Nanobody mutations against an Aureispira S24/S26 family peptidase

The target is an S24/S26 family peptidase from Aureispira, possibly just one domain of the protein.

Target sequence: MNNLAFYIQGNSMAPTISNGDMVICRELEPFESIEENELYAIITTSGIVMVKRIQKVRRNGNSQIIQLKLADDNQPEKSAFKIPTCNIRTLLKVEEKLTATA

The binder is a nanobody of 124 residues, numbered sequentially along the chain.

Starting binder: QVKLEESGGGLVQAGGSLRLSCAASERNSNLAAMAWFRQAPGAEREFVAVIDWSTGRTYYADSVKGRFTISRDNAKVTVYLQMNNLKREDTAVYFCAVIIRTNLYGNLVFDVYWGQGTQVTVSS

A model of the two together, with the target as the first chain:
């Protein structure tokens, strides 16, 4: 099982994750369910890497996940936005935080 | 693939000391850092300490500052954790992690490899 890690730039996920922290993430297993209100790293089809809290998972009539509602922890109500799953290349569960600030 | 071998765990009385070691199999011009995490029974794994491999700078979780010291031996590709003044809450499986730079996504992404863990038990 391979983990990937990212340094976090900015304070959108404060106080949960601070600028300069590293997050260690696991790529989801096939058919693994997505847990609402948990932290995920998202790599978009355009190559943007971000860490957000998934507030809501939307499914179609065949129980396929088609959309995620994402939010920043620093302003969860005001930051929320939706992304269709077809724009997501890779979804990873955030499992660990490494605090690297002095 | 990087293989990690931890050692040095064991049973110790509160107030005592232990020194953990973790050796990486090597070949790592891309080695960015080595770190220690721990997992107590029934708890999530938590960060303990990290050492930046190029600079030697160290960072610690608040719960261990002043008691634990992370250090390295560059030639042996080995990280150590000196644990002093151990407390019962330090009882956990301690995991070594090695953090490797990649070329993915504009160099924003690191690979992480975990050791098997070594048990530390602090008795009253």
């Amino acid at each position: 099982m391979n983990n990937l890690a990212f340094y976090i730039q900015g304070n959108s996920m404060a106080p949960t994750i601070s600028n300069g922290d590293m997050v260690i993430c696991r790529e989801l297993e096939p058919f693994e369910s997505i847990e609402e209100n948990e932290l995920y790293a998202i790599i978009t089809t355009s190559g943007i890497v971000m860490v957000k809290r998934i507030q809501k998972v939307r499914r179609n009539g065949n129980s396929q996940i088609i959309q995620l509602k994402l939010a920043d922890d620093n302003q969860p109500e005001k930051s929320a936005f939706k992304i269709p799953t077809c724009n997501i290349r890779t979804l990873l569960k955030v499992e660990e935080k490494l605090t690297a600030t002095a | 693939q990087v293989k990690l071998e931890e050692s040095g765990g064991g049973l110790v009385q509160a107030g005592g000391s232990l020194r953990l070691s973790c050796a990486a199999s090597e070949r790592n011009s891309n080695l960015a850092a080595m770190a220690w995490f721990r997992q107590a029974p029934g708890a999530e794994r938590e960060f303990v300490a990290v050492i930046d491999w190029s600079t030697g700078r160290t960072y610690y979780a608040d719960s261990v500052k002043g008691r634990f010291t992370i250090s390295r031996d560059n030639a042996k590709v080995t990280v150590y954790l000196q644990m002093n003044n151990l407390k019962r809450e330090d009882t956990a499986v301690y995991f070594c992690a090695v953090i490797i730079r990649t070329n993915l996504y504009g160099n924003l992404v690191f690979d992480v490899y975990w050791g098997q863990g070594t048990q530390v038990t602090v008795s009253s």

The site is largely made of strands. Target N3 to Y7 form an edge that pairs with the backbone of the binder's CDR3, next to a hydrophobic surface of target M22, I24 and L98. Binder framework residues cover part of that surface, and binder R45 forms a salt bridge with target E96.

All structures here are computed, as is every judgment that binding rises, falls or holds steady. Each mutant is compared with the parent, meaning the best design so far.

Problem: How does L108Y change affinity for the target?

Solution: It probably lowers it, and the mutation is dropped. In the parent, CDR3 residue L108 only grazes target A5, F6 and Y7. The mutant cannot be placed reliably on the target, so its contacts are unknown. A rigid aromatic ring may fit this part of the loop poorly.

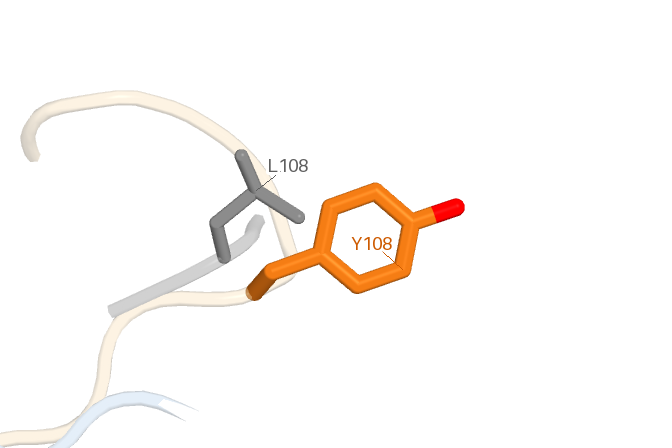
L108Y, with no target residue near enough to draw; close-ups show the old side chain in gray, the new in orange and target residues in blue. Here and below, any dashes link polar atoms that lie close in one sampled model; the description keeps to bonds found in a majority of the models.

Problem: Evaluate F110V/D111E against the parent.

Solution: It is predicted to underperform by a wide margin. Binder F110, in CDR3, shares a backbone hydrogen bond with target A5 and rests against A5, Y7 and M22, while binder D111 hardly reaches target N3 and L4. No dependable complex emerges for the mutant. Losing the ring is a plausible cause, though the two mutations are not separated.

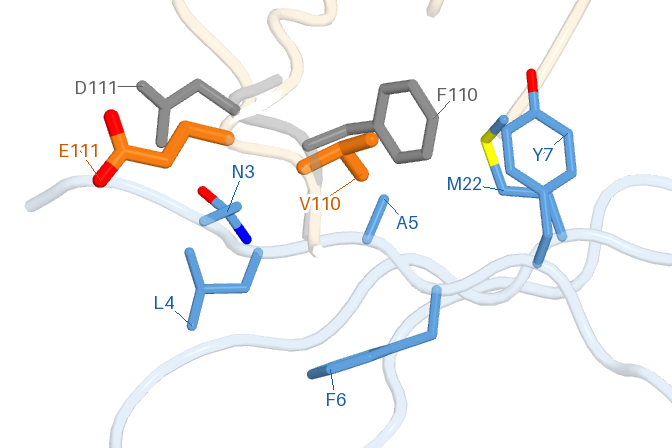
F110V/D111E beside target N3 to Y7 and M22.

Problem: Does I99L hurt binding to the target?

Solution: Yes, predicted binding suffers. Binder I99, in CDR3, lies against target M22. Leucine is equally large and similarly hydrophobic but branches one carbon farther out. The mutant's placement is uncertain, so contacts cannot explain the loss.

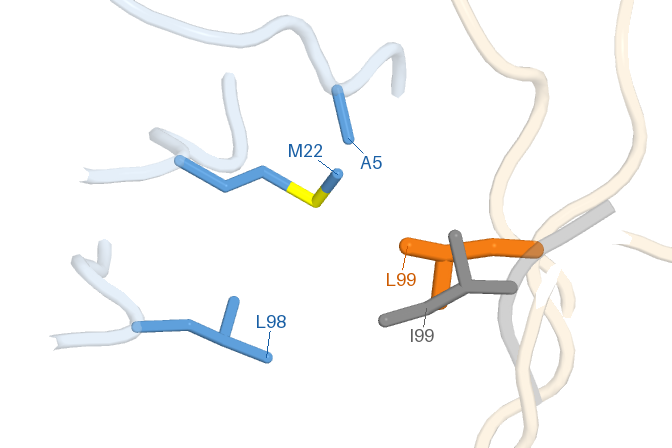
I99L with target A5, M22 and L98.

Problem: How does binding shift, if at all, with V50Y/F110T?

Solution: It shifts sharply downward in the prediction. Binder V50, in CDR2, touches target L98, where tyrosine could cause crowding. Threonine at binder 110 is small and polar, a poor substitute for a ring covering target Y7 and M22. With no trustworthy model of this complex, either mutation or both could be responsible.

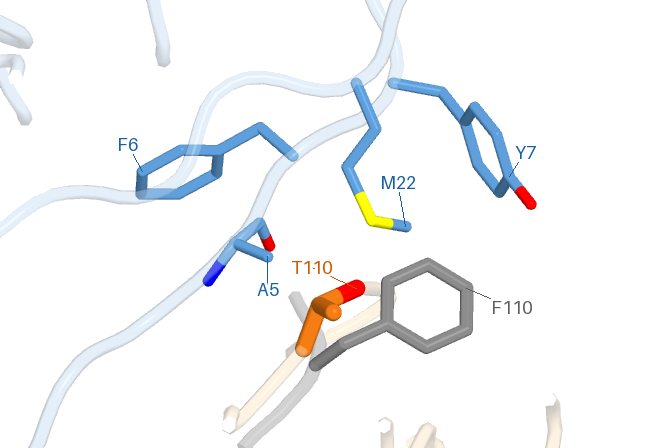
F110T, laid onto the parent's pose, near target A5, F6, Y7 and M22.

Problem: What does F110I do to affinity?

Solution: It probably lowers it greatly, and no clear binding arrangement is found. This mutant isolates binder position 110 and keeps it hydrophobic, so hydrophobicity alone seems insufficient. A branched aliphatic side chain presumably cannot reproduce the broad, flat contact of phenylalanine with target A5, Y7 and M22.

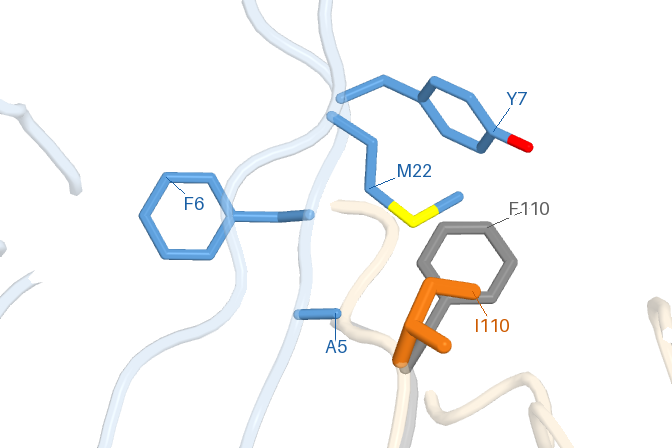
F110I among target A5, F6, Y7 and M22.

Problem: Evaluate how F110S compares with the parent.

Solution: It probably underperforms, and the starting design remains the parent. Serine could in principle keep the backbone hydrogen bond to target A5, but offers almost nothing to cover Y7 and M22. Its complex is also uncertain. Why it loses less than isoleucine is unexplained.

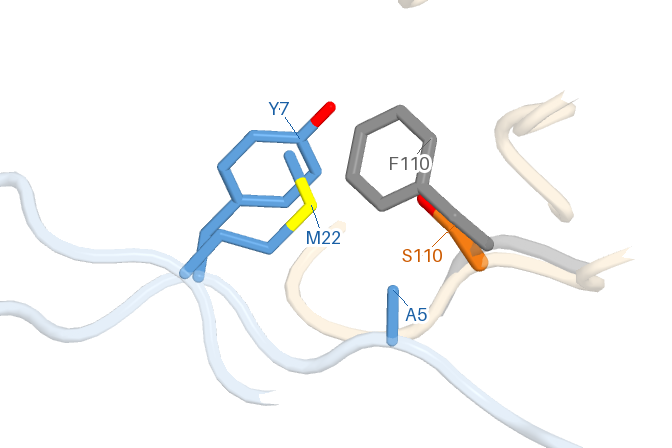
F110S facing target A5, Y7 and M22.

Problem: Does V109A hurt binding?

Solution: No, it is predicted to help, and this mutant becomes the parent. Binder V109, in CDR3, touches target L4 and F6, whereas alanine keeps only F6. Nearby, binder Y105 gains contact with target F6, and binder L108 with target V49. The smaller side chain may let this version of the loop settle more closely.

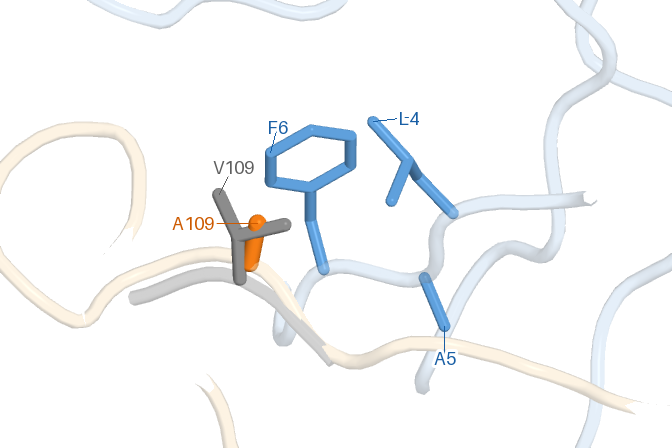
V109A next to target L4, A5 and F6.

Problem: Which way does binding move, if at all, with L108F?

Solution: Computed binding drops steeply. Binder L108 now rests on target V49, but phenylalanine gives that up and merely brushes target A5, F6 and Y7. Binder Y105 also loses target F6. Taken with L108Y, this suggests that a ring at 108 disturbs the loop's fit.

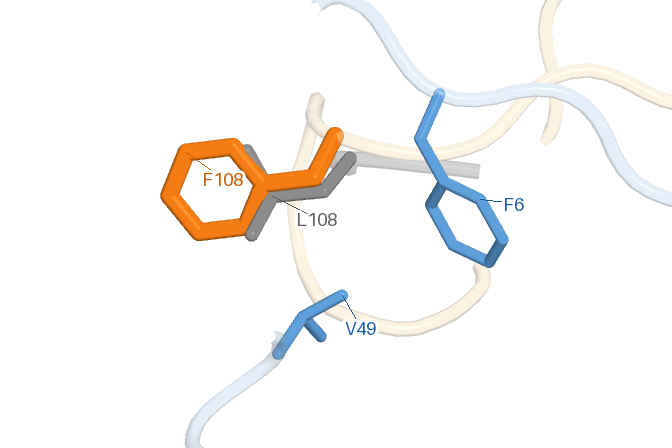
L108F with target F6 and V49.

Problem: How does D52I change affinity?

Solution: It probably lowers it a great deal. Binder D52, in CDR2, has no lasting contact with the target, and the mutant yields no reliable complex, so contacts offer no explanation. Aspartate often supports loops through internal hydrogen bonds, which isoleucine's side chain cannot form, but that role is conjecture here.

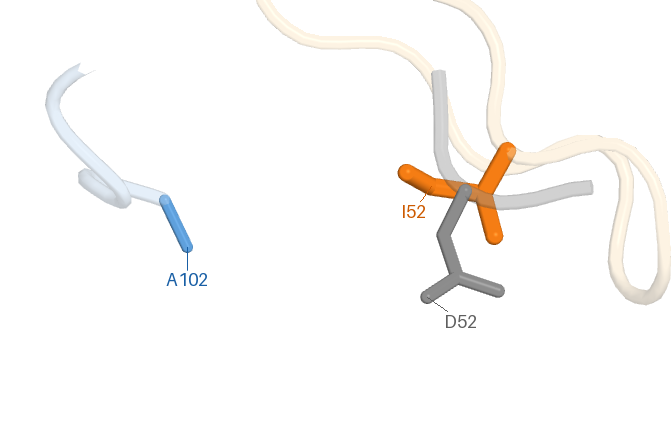
D52I near target A102.

Problem: Evaluate the effect of F110Y/D111R relative to the parent.

Solution: It probably outperforms the parent, and both mutations are kept. Binder Y110 preserves the backbone hydrogen bond to target A5 and the packing against A5, Y7 and M22. Binder R111 lies against target L4, which aspartate scarcely reached, perhaps using its long hydrocarbon stem.

Elsewhere, binder L104 gains target F6 and I43, and binder Y105 trades target F6 for R89. Binder L108 leaves target V49, and binder V112 stops packing against target N3. Neither mutation can be credited alone, but an aromatic ring at 110 again appears suitable.

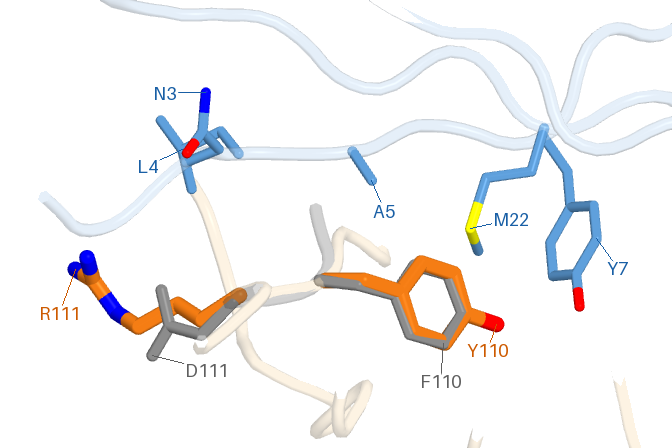
F110Y/D111R alongside target N3, L4, A5, Y7 and M22.

Problem: Is A33L harmful to binding?

Solution: No, it improves predicted binding and is carried forward. Binder A33, in CDR1, makes no steady contact, while leucine reaches target M22 and likely extends the hydrophobic cover there. Binder V112 regains its packing with target N3. The gain comes despite binder F47 leaving target T99 and binder W114 losing a hydrogen bond to target N3.

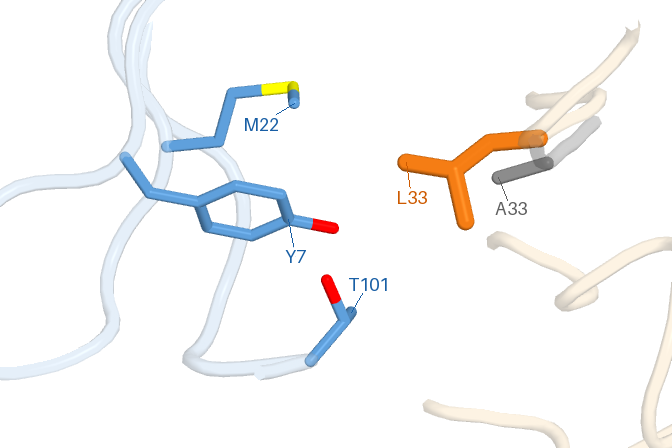
A33L with target Y7, M22 and T101.

Problem: How does binding shift, if at all, with V50M/N107H?

Solution: It is expected to shift downward, so neither mutation is kept. Binder M50 retains valine's contact with target L98 and adds A100. In CDR3, binder H107 hydrogen bonds to the backbone of target G47, just as asparagine does. These contacts do not account for the decline, and a longer reach is no guarantee of improvement.

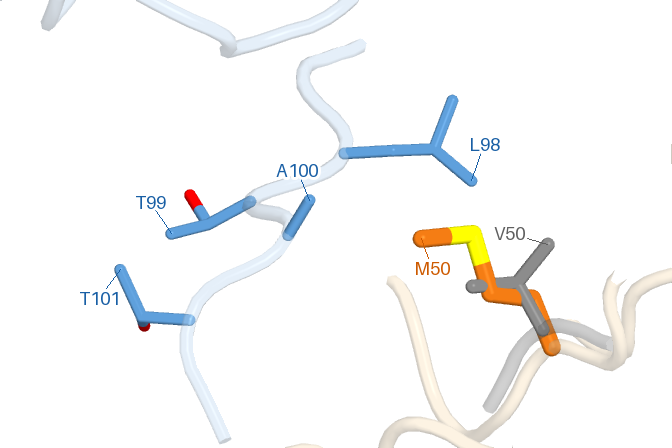
V50M beside target L98, T99, A100 and T101.

Problem: How does L108I affect affinity?

Solution: It probably leaves it about unchanged, and the parent stays. Neither leucine nor isoleucine at binder 108 holds a steady target contact in this background. The position seems to tolerate a similarly sized aliphatic residue, unlike the rings tried in earlier parents.

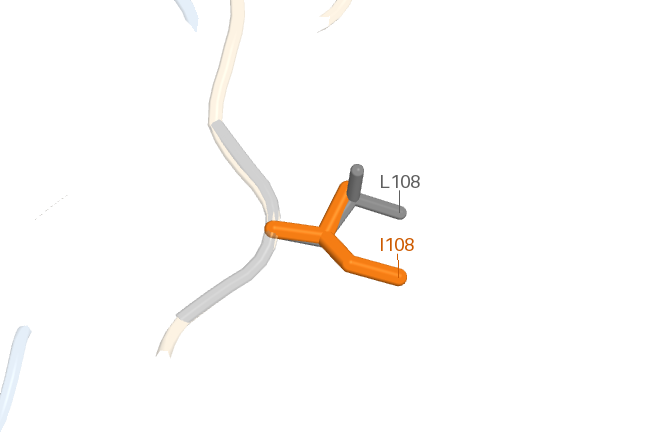
L108I, with no target residue close enough to be shown.

Problem: Evaluate A109V against the parent.

Solution: It probably matches the parent, which keeps its alanine. Both residues at binder 109 touch target F6, although with valine, binder L104 loses target F6 and I43. Alanine's earlier advantage does not reappear, so it seems to depend on the surrounding residues, several of which have since changed.

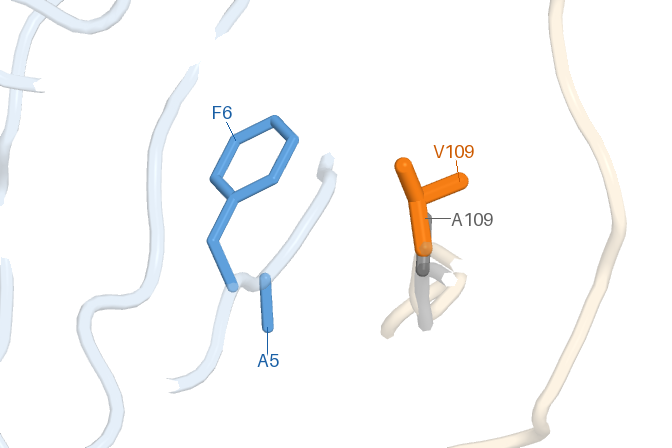
A109V against target A5 and F6.

Problem: Does I99L/T102I hurt binding to the target?

Solution: No, the pair is predicted to help, giving a new parent. Binder I99 by now touches target M22 and L98, while leucine keeps only M22. In the same loop, binder T102 has no steady contact, and isoleucine just skims target L4. Binder V112 gains target L4 and A5, binder Y105 gains target G47, and binder R111 lets go of L4.

The benefit may come from a resettling of CDR3. Since I99L alone fares worse in the starting design, either T102I or the intervening mutations may change its effect, and this mutant cannot distinguish them.

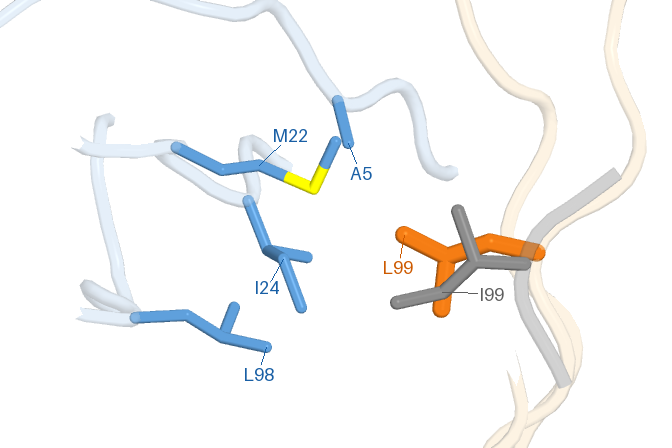
I99L among target A5, M22, I24 and L98.

Problem: Does binding move either way with A35M?

Solution: Predicted binding stays about level, and the mutation is not adopted. Binder A35, in CDR1, has no consistent target contact. Methionine reaches target L98, and binder R45 gains a salt bridge with target E95. There appears to be room for a flexible, nonpolar side chain, but the added contacts bring no clear benefit.

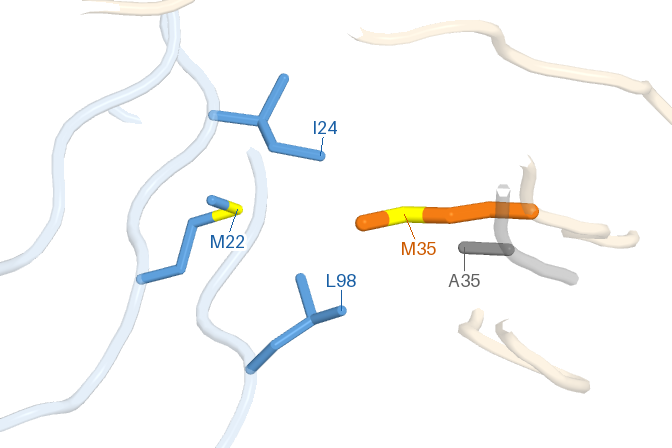
A35M with target M22, I24 and L98.

Problem: How does A35E change affinity?

Solution: It probably lowers it severely, so binder A35 stays. Where alanine makes no steady contact, glutamate only grazes target M22 and L98. Binder F37 loses target L98, binder V112 loses target A5 and binder W114 loses target E96, though binder R111 regains target L4. Because methionine is tolerated, the likely trouble is charge in a hydrophobic setting rather than length.

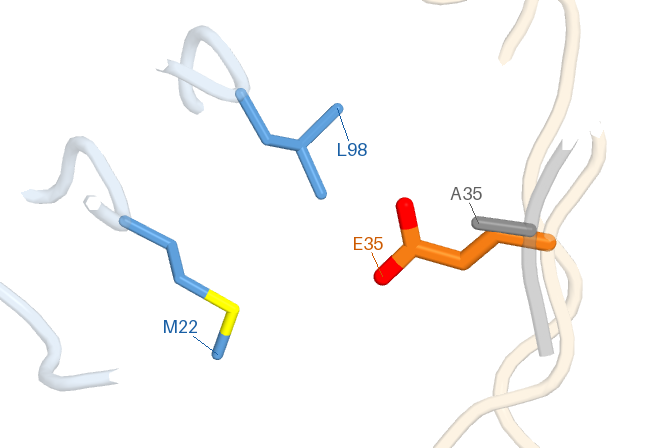
A35E near target M22 and L98.

The best design overall is A33L/I99L/T102I/V109A/F110Y/D111R. It is predicted to bind far better than the starting nanobody, and its interface is modelled with confidence.

Final binder: QVKLEESGGGLVQAGGSLRLSCAASERNSNLALMAWFRQAPGAEREFVAVIDWSTGRTYYADSVKGRFTISRDNAKVTVYLQMNNLKREDTAVYFCAVLIRINLYGNLAYRVYWGQGTQVTVSS

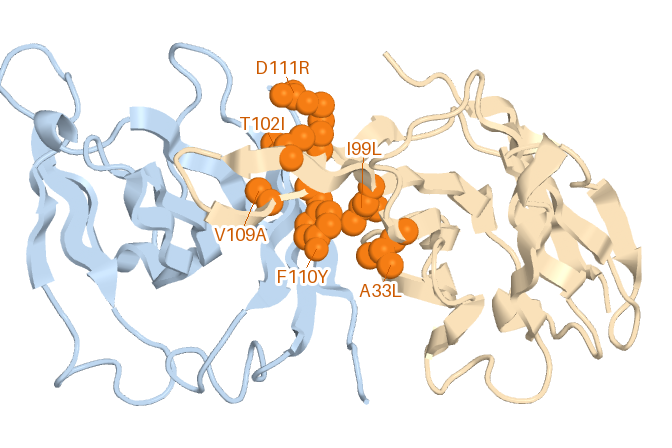
The final complex, with the target in pale blue, the binder in pale orange and side chains that differ from the start as orange spheres.

For this target, the predictions favor a CDR3 that pairs with the exposed strand, through backbone hydrogen bonds from binder 110 to target A5 and from binder 112 to target N3. Position 110 does best with an aromatic ring over target A5, Y7 and M22, and binder L33 and an aliphatic residue at 99 add cover on M22. Alanine at binder 109 suits target F6, with valine comparable in a later parent. Binder L104 and Y105 meet target I43, and binder N107 hydrogen bonds to the backbone of target G47.

The modelled interface also keeps hydrophobic binder F37, F47, V50 and W114 over target I24 and L98, and the salt bridge from binder R45 to target E96, though of these only V50 is varied. The predictions argue against small or branched aliphatic residues at binder 110, rings at 108, glutamate at 35 and isoleucine in place of D52. Larger residues at 50 fare worse too, but are tested only alongside other mutations.